# Designing an antibody Fv against a (2Fe-2S) ferredoxin domain

The target is a (2Fe-2S) ferredoxin domain-containing protein from Eubacteriales. The binding site spans helical surface, strands and the loops beside them.

Target sequence: MRISVCVGSSCHLKGSYDVIEGFKKLIEEYGVEQEVGLEASFCLGHCAEGVTIKIDDEIVTGLKGDNVRKVFEERVLPEVRK

Starting antibody Fv: VH: EVQLVESGGGLVQPGGSLRLSCAASGYTDIDDYAHWVRQAPGKGLEWVARVLPSTGSASYNQKFKGRFTLSVDNSKNTAYLQMNSLRAEDTAVYYCARDHLAWWGQGTLVTVSS VL: DIQMTQSPSSLSASVGDRVTITCRSSQSVEVSENIYQLHWYQQKPGKAPKLLIYTADLLVSGVPSRFSGSGSGTDFTLTISSLQPEDFATYFCSQSFTYPVTFGQGTKVEIK

Predicted starting complex, target first:
Amino acid sequence: MRISVCVGSSCHLKGSYDVIEGFKKLIEEYGVEQEVGLEASFCLGHCAEGVTIKIDDEIVTGLKGDNVRKVFEERVLPEVRK
Amino acid sequence: EVQLVESGGGLVQPGGSLRLSCAASGYTDIDDYAHWVRQAPGKGLEWVARVLPSTGSASYNQKFKGRFTLSVDNSKNTAYLQMNSLRAEDTAVYYCARDHLAWWGQGTLVTVSS
Amino acid sequence: DIQMTQSPSSLSASVGDRVTITCRSSQSVEVSENIYQLHWYQQKPGKAPKLLIYTADLLVSGVPSRFSGSGSGTDFTLTISSLQPEDFATYFCSQSFTYPVTFGQGTKVEIK
């Protein structure tokens, strides 16, 4: 399973870094380093609200540092623990 | 998803001028820095300058202060690097790059020789 | 300016080898907790650089998983776990923490 975080424009860069760090901590916390890969993608001109990610082929929008755990526990963990 | 095409390279004599272009395509309403990076033959990479297309705000490697100027034409989705007072040591391939230096064009060769 | 120093300048390796390249910054490139503005590029002759690793350890989407990055503080490593024929190239680190952006001198990886 791969989570690809879109590194947005320079004006949203801190938000992308907060999401990346949040996923790194959760991957370590749940011990799923062998099942989950974290990547960066670059999406020119995306100034949308929140951070956009891709979980395998599914687009998920509106991420912030404070909702990363919810997204991980709802969208990622069920798929890696099948 | 952005394609970047540099143009405007060529042979120029010392003291001459040249204007490079970086045309972006596949681009929507993105506002992020366009960068220029150069590489002399057989040498490493050297960052030249960047410009924010929305404001025209630019910053330069101090090495090139007063000789190189960036500008933008948003109607053409194009950034320009104006190079003046060219010297032999300015001979290089000039790349444009965007998205935190993630996407690079093919480069355009500038040769400064008598 | 932050100086970036790579080691080695060149190496010879065989397909299947594990390859390690190091990069040292002359000062910290940490922009936030455990996020380093340190990046790795691959360049083949006559081609533009290709970004492989963003912020020290984050693989760029579409880059093969045999590439990985690690490090903290001022010391960083690019690893290729099992070298492939298409991986023979020159590798550069860079920092974007302070301007001007600066690059390491490069590490040429050649066929043994």

All structures and outcomes here are computed predictions, and none is measured. Numbering runs sequentially along each chain, without an antibody numbering scheme. Each step makes its swaps together on the running best, so their separate effects can only be inferred.

## Step 1: light-chain I35F + S61N

With I35F + S61N, the variant is predicted to bind more weakly than the starting design. In CDR-L1, Phe35 keeps Ile35's packing on target Tyr17 but loses Ile20. In CDR-L2, Asn61 preserves the hydrogen bonds to target Glu39 and Ala40 but stops packing on Ser41. Both larger side chains may fit less snugly, and neither is kept.

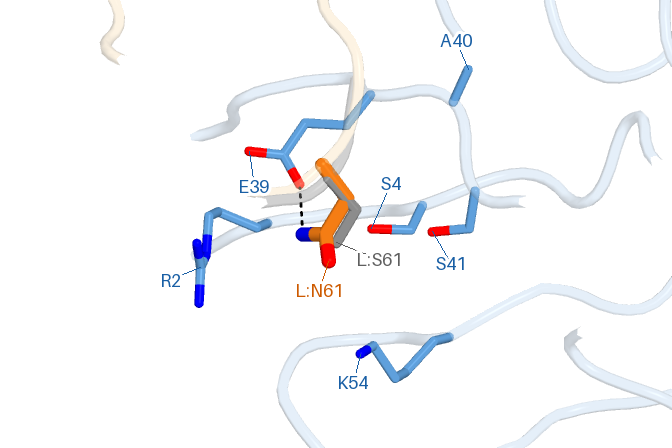
Light-chain S61N near target Glu39, Ala40 and Ser41, with the old side chain gray, the new one orange and target residues blue. Throughout, dashed lines are the polar contacts of just the one model drawn; only those that persist from model to model count as bonds in the text.

## Step 2: heavy-chain D29K + light-chain D57L

Given D29K + D57L, the binder is predicted to bind far worse. Heavy-chain Asp29 in CDR-H1 has no steady contact, and lysine there only grazes target Ser10. Light-chain Asp57 in CDR-L2 forms a salt bridge with target Lys24, which uncharged leucine cannot replace. That lost charge pair is the likelier cause, and the starting design stays.

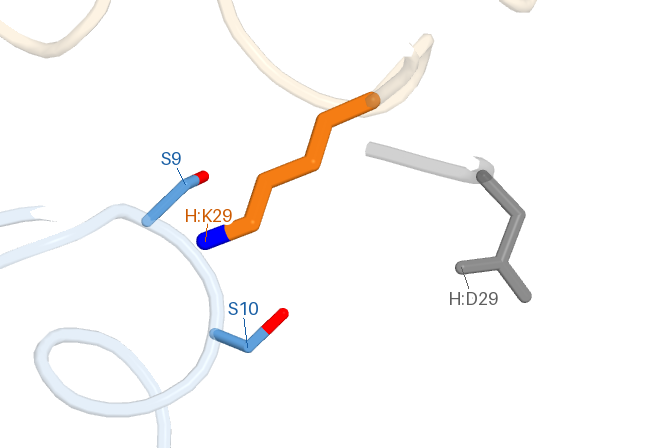
Heavy-chain D29K near target Ser9 and Ser10, with the old binder laid onto the new pose.

## Step 3: light-chain L58F + L59F

L58F + L59F sharply lowers predicted affinity. In the running best, CDR-L2 Leu58 packs against target Ile20, Leu38 and Ala40, while Leu59 hydrogen-bonds to Ala40, backbone to backbone. The variant cannot be placed with confidence, so its contacts are unknown. The rings may crowd this close approach, and both leucines stay.

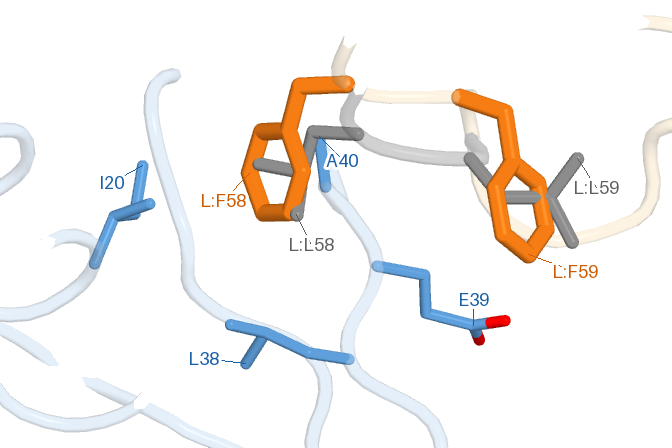
Light-chain L58F + L59F with target Ile20, Leu38, Glu39 and Ala40.

## Step 4: light-chain L58D + L59R

With L58D + L59R, the complex is expected to be much less stable. Again, no reliable binding arrangement emerges. Aspartate would bring a charge to the nonpolar patch that Leu58 covers, plausibly at a high cost in shed water. Arginine could still make Leu59's backbone bond in principle, so its role is unclear. The pair is dropped.

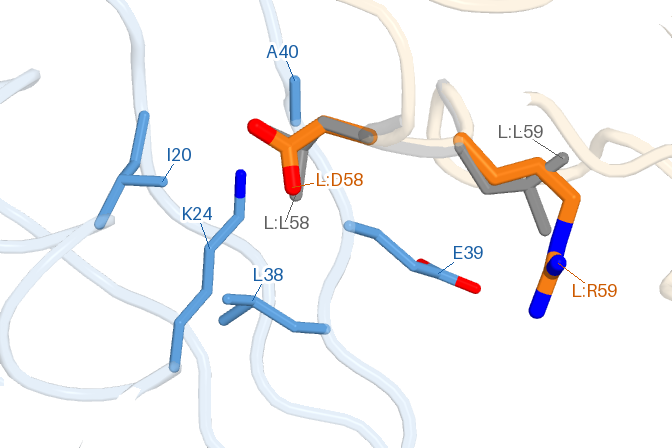
Light-chain L58D + L59R laid onto the earlier design's pose, near target Ile20, Leu38 and Ala40.

## Step 5: light-chain E33P + Q37E

The E33P + Q37E variant is predicted to bind more tightly than the running best. In CDR-L1, Glu33 sits close to the like charge of target Glu21, whereas Pro33 packs against that residue. Glu37 retains Gln37's hydrogen bond to target Tyr17 and adds packing on it. Relieved repulsion and a closer fit probably help, and this becomes the running best.

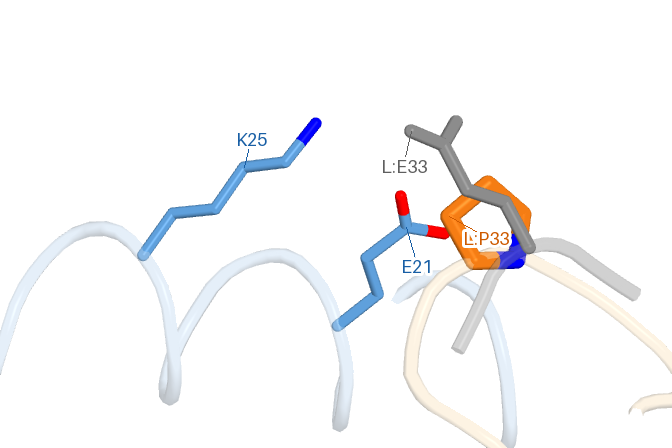
Light-chain E33P near target Glu21 and Lys25.

## Step 6: light-chain L58A + L59G

Given L58A + L59G, the binder is expected to bind worse. Leu58 packs on target Ile20, Glu39 and Ala40, but the short Ala58 only brushes Leu38, Glu39 and Ala40. Gly59 keeps the backbone bond to Ala40, which needs no side chain. Lost packing at 58 is a plausible cause, though glycine may also loosen the loop. Neither swap is kept.

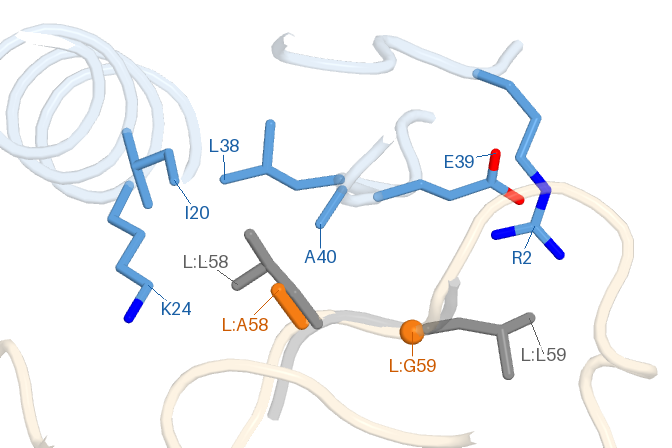
Light-chain L58A + L59G near target Ile20, Leu38, Glu39 and Ala40.

## Step 7: light-chain Y54A + L58F

Y54A + L58F greatly reduces predicted affinity. Framework Tyr54 packs on target Val7, Tyr17, Ala40 and Phe42 and hydrogen-bonds to Tyr17, while alanine scarcely reaches Ala40. Phe58 keeps target Ile20 but trades Glu39 and Ala40 for Lys24 and Leu38. Heavy-chain His100 also switches its hydrogen bond from the target's Val7 backbone to Tyr17. Removing the tyrosine ring probably leaves a cavity, and the running best stands.

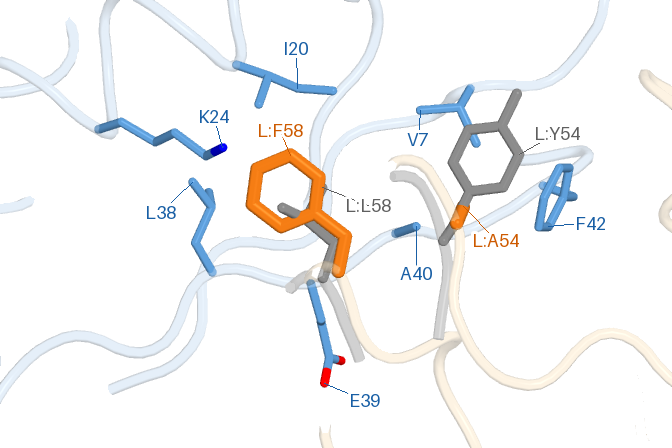
Light-chain Y54A + L58F with target Val7, Ile20, Leu38, Ala40 and Phe42.

## Step 8: heavy-chain D29Y + light-chain Y54W

With D29Y + Y54W, the complex is expected to be about as stable as before. Heavy-chain Tyr29 exchanges the hydrogen bond that Asp29 now makes to target Ser10 for packing on Ser9 and Ser10. Light-chain Trp54 stops packing on target Tyr17 but still hydrogen-bonds to it and covers Val7, Ala40 and Phe42. Another aromatic hydrogen-bond donor thus seems tolerated, but the running best is unchanged.

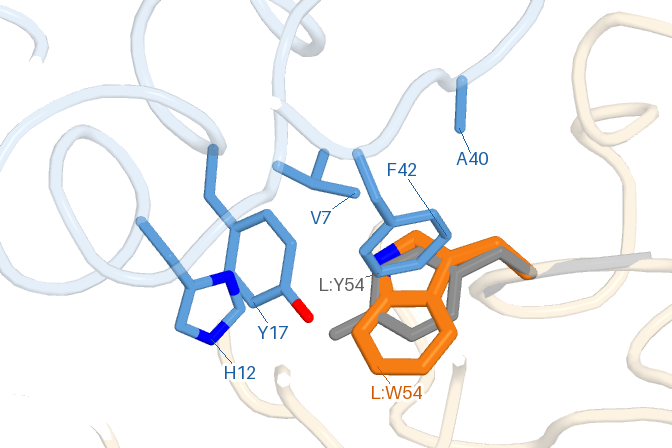
Light-chain Y54W among target Val7, Tyr17, Ala40 and Phe42.

## Step 9: heavy-chain D99Y + light-chain I35N

The D99Y + I35N variant is predicted to bind more weakly. In CDR-H3, Tyr99 packs on target Phe42 and Cys43 but lacks Asp99's hydrogen bond to the Ser9 backbone, and heavy-chain Trp103 loses Phe42. Polar light-chain Asn35 barely meets target Tyr17, where Ile35 packs on Tyr17 and Ile20. Either loss could explain the decline, and both swaps are dropped.

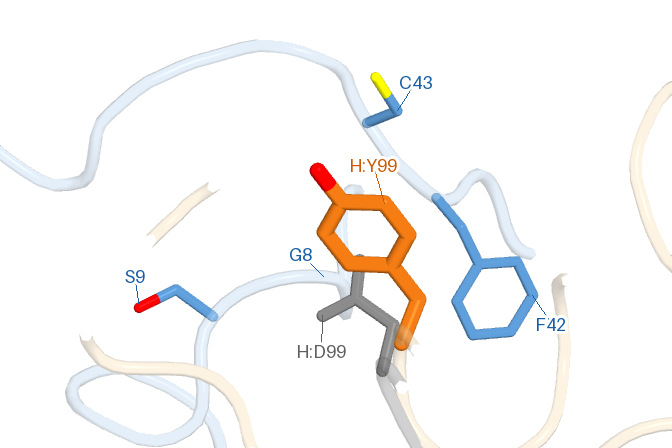
Heavy-chain D99Y near target Ser9, Phe42 and Cys43.

## Step 10: heavy-chain H100R + light-chain I35V

Given H100R + I35V, the binder is predicted to bind better. In CDR-H3, His100 hydrogen-bonds to the target's Val7 backbone and packs on Gly8 and His12. Arg100 keeps the His12 packing and instead hydrogen-bonds to His12 and Tyr17, as suits a long side chain rich in donors. Light-chain Val35 holds target Tyr17 and trades Ile20 for Glu21, suggesting that a branched nonpolar group matters more here than reaching Ile20. Both swaps carry forward.

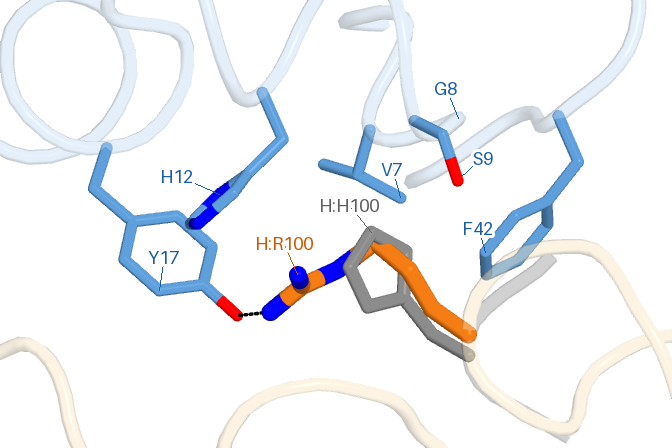
Heavy-chain H100R near target Val7, Gly8, His12 and Tyr17.

## Step 11: heavy-chain D29S + D99R

D29S + D99R lowers predicted affinity. Position 29 has no steady contact before or after. Arg99 still packs on target Phe42, but replaces Asp99's hydrogen bonds to Ser9 with bonds to the Gly8 and Phe42 backbones. Neighbouring heavy-chain Arg100 loses its bonds to target His12 and Tyr17 and packs on Leu13 instead. Adjacent arginines may crowd or repel each other, and the running best remains.

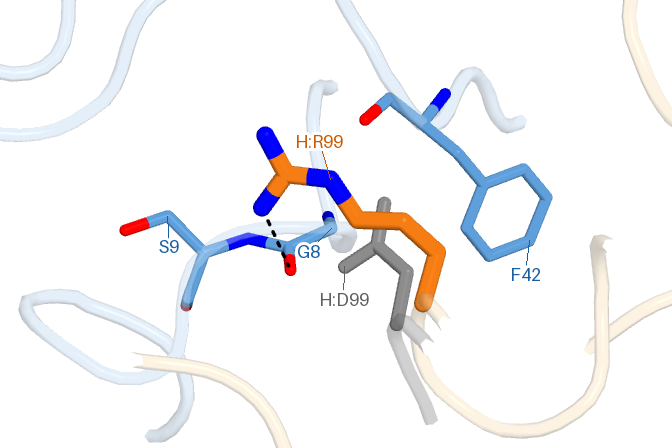
Heavy-chain D99R near target Gly8, Ser9 and Phe42.

## Step 12: light-chain T55L + D57R

With T55L + D57R, the complex is expected to be far less stable. In CDR-L2, Leu55 packs on target Tyr17 as threonine does. Arg57 forfeits the salt bridge to target Lys24, whose charge it shares, and finds no steady partner. Light-chain Pro33 and Asn34 also lose target Glu21 and Lys24, respectively. Together with step 2, this suggests that position 57 needs its negative charge. Neither swap is kept.

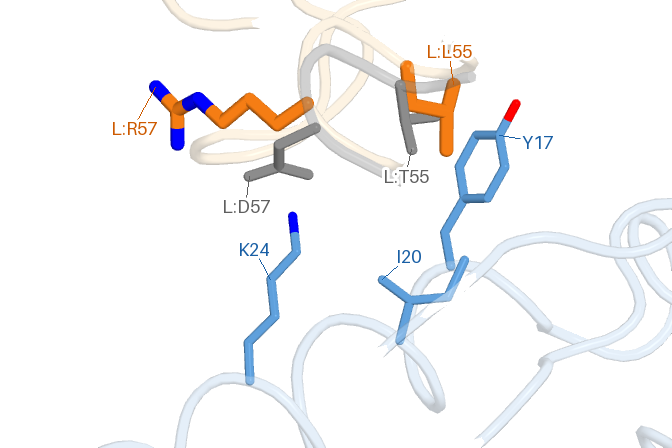
Light-chain T55L + D57R near target Tyr17, Ile20 and Lys24.

## Step 13: heavy-chain D99N + light-chain S32R

The D99N + S32R variant is predicted to bind more tightly. Heavy-chain Asn99 gives up the bond to target Ser9's side chain, keeps the Ser9 backbone bond and Phe42 packing, and adds a bond to Phe42's backbone. In CDR-L1, Ser32 only skims target Tyr17 and Glu21, while Arg32 packs on both and forms a salt bridge with Asp18. A positive charge appears well suited to this acidic helix face, though either swap could supply the gain. This becomes the running best.

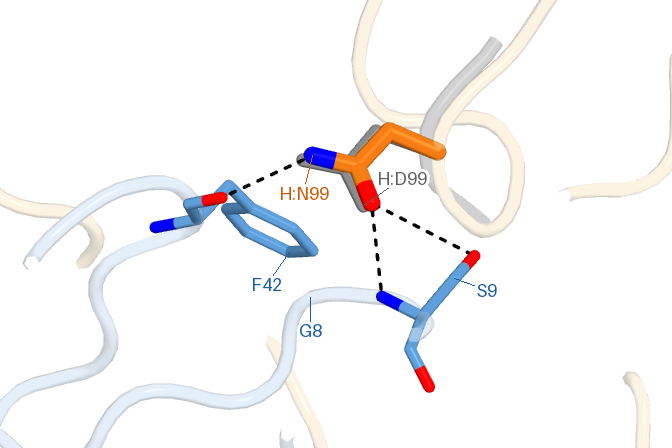
Heavy-chain D99N near target Gly8, Ser9 and Phe42.

## Step 14: heavy-chain D31W + light-chain L58D

Given D31W + L58D, the binder is expected to bind much worse. Heavy-chain Asp31 in CDR-H1 only grazes target Ser9, whereas light-chain Leu58 packs on Ile20, Leu38, Glu39 and Ala40. The variant's position is too uncertain to read new contacts. L58D is shared with step 4, making it the stronger suspect, though tryptophan's bulk may contribute. Both are dropped.

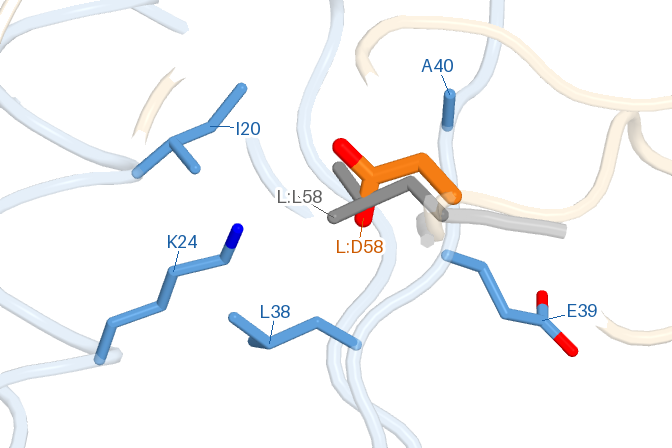
Light-chain L58D laid onto the earlier design's pose, near target Ile20, Leu38, Glu39 and Ala40.

## Step 15: light-chain Y54L + V60L

Y54L + V60L reduces predicted affinity. Of Tyr54's partners, leucine retains only target Val7 and cannot hydrogen-bond to Tyr17. In CDR-L2, Leu60 packs on target Phe42 as valine does. Heavy-chain Arg100 also trades its bond to target His12 for one to the Val7 backbone. Nonpolar bulk alone seems insufficient at 54, and the running best stands.

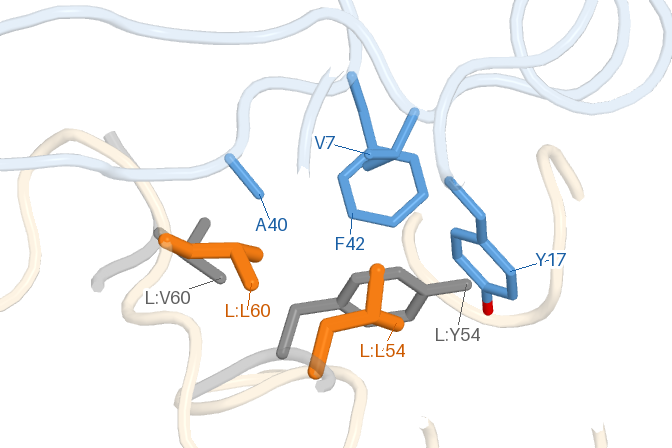
Light-chain Y54L + V60L with target Val7, Tyr17, Ala40 and Phe42.

## The final design

The overall best comes from step 13 and is predicted to bind far better than the start, with a confidently modelled interface. It carries heavy-chain D99N + H100R and light-chain S32R + E33P + I35V + Q37E.

Final sequence: VH: EVQLVESGGGLVQPGGSLRLSCAASGYTDIDDYAHWVRQAPGKGLEWVARVLPSTGSASYNQKFKGRFTLSVDNSKNTAYLQMNSLRAEDTAVYYCARNRLAWWGQGTLVTVSS VL: DIQMTQSPSSLSASVGDRVTITCRSSQSVEVRPNVYELHWYQQKPGKAPKLLIYTADLLVSGVPSRFSGSGSGTDFTLTISSLQPEDFATYFCSQSFTYPVTFGQGTKVEIK

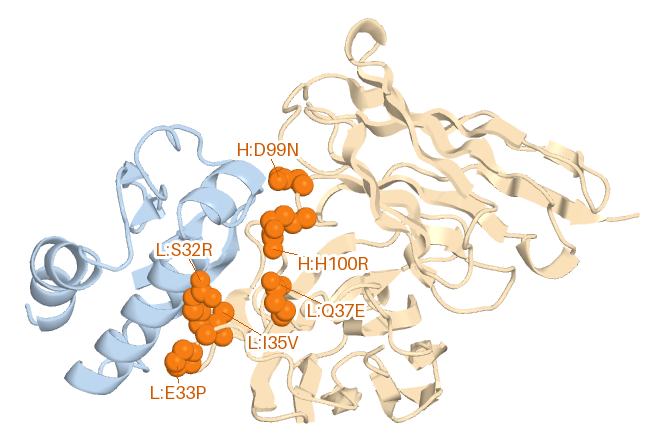
The final complex, with the target pale blue, the binder pale orange and side chains that differ from the start as orange spheres.

## What this target wants from a binder

The predictions favor a light-chain core with a hydrogen-bonding aromatic at 54, an acid at 57 facing target Lys24, and leucine at 58 against Ile20, Leu38 and Ala40. The backbones of light-chain 59 and 61 pair with target Ala40.

Along the target's Tyr17, Asp18 and Glu21, they favor light-chain arginine at 32, proline at 33, a branched nonpolar residue at 35 and glutamate at 37. On the heavy chain, they favor a compact polar residue at 99 that bonds to the target's Ser9 backbone, and arginine at 100 reaching His12 and Tyr17.

With the caution that every swap comes in a pair, the predictions argue against bulky residues at heavy-chain 99. On the light chain, avoid a like charge beside target Glu21, loss of the ring at 54 or the acid at 57, and a charged, tiny or aromatic side chain at 58.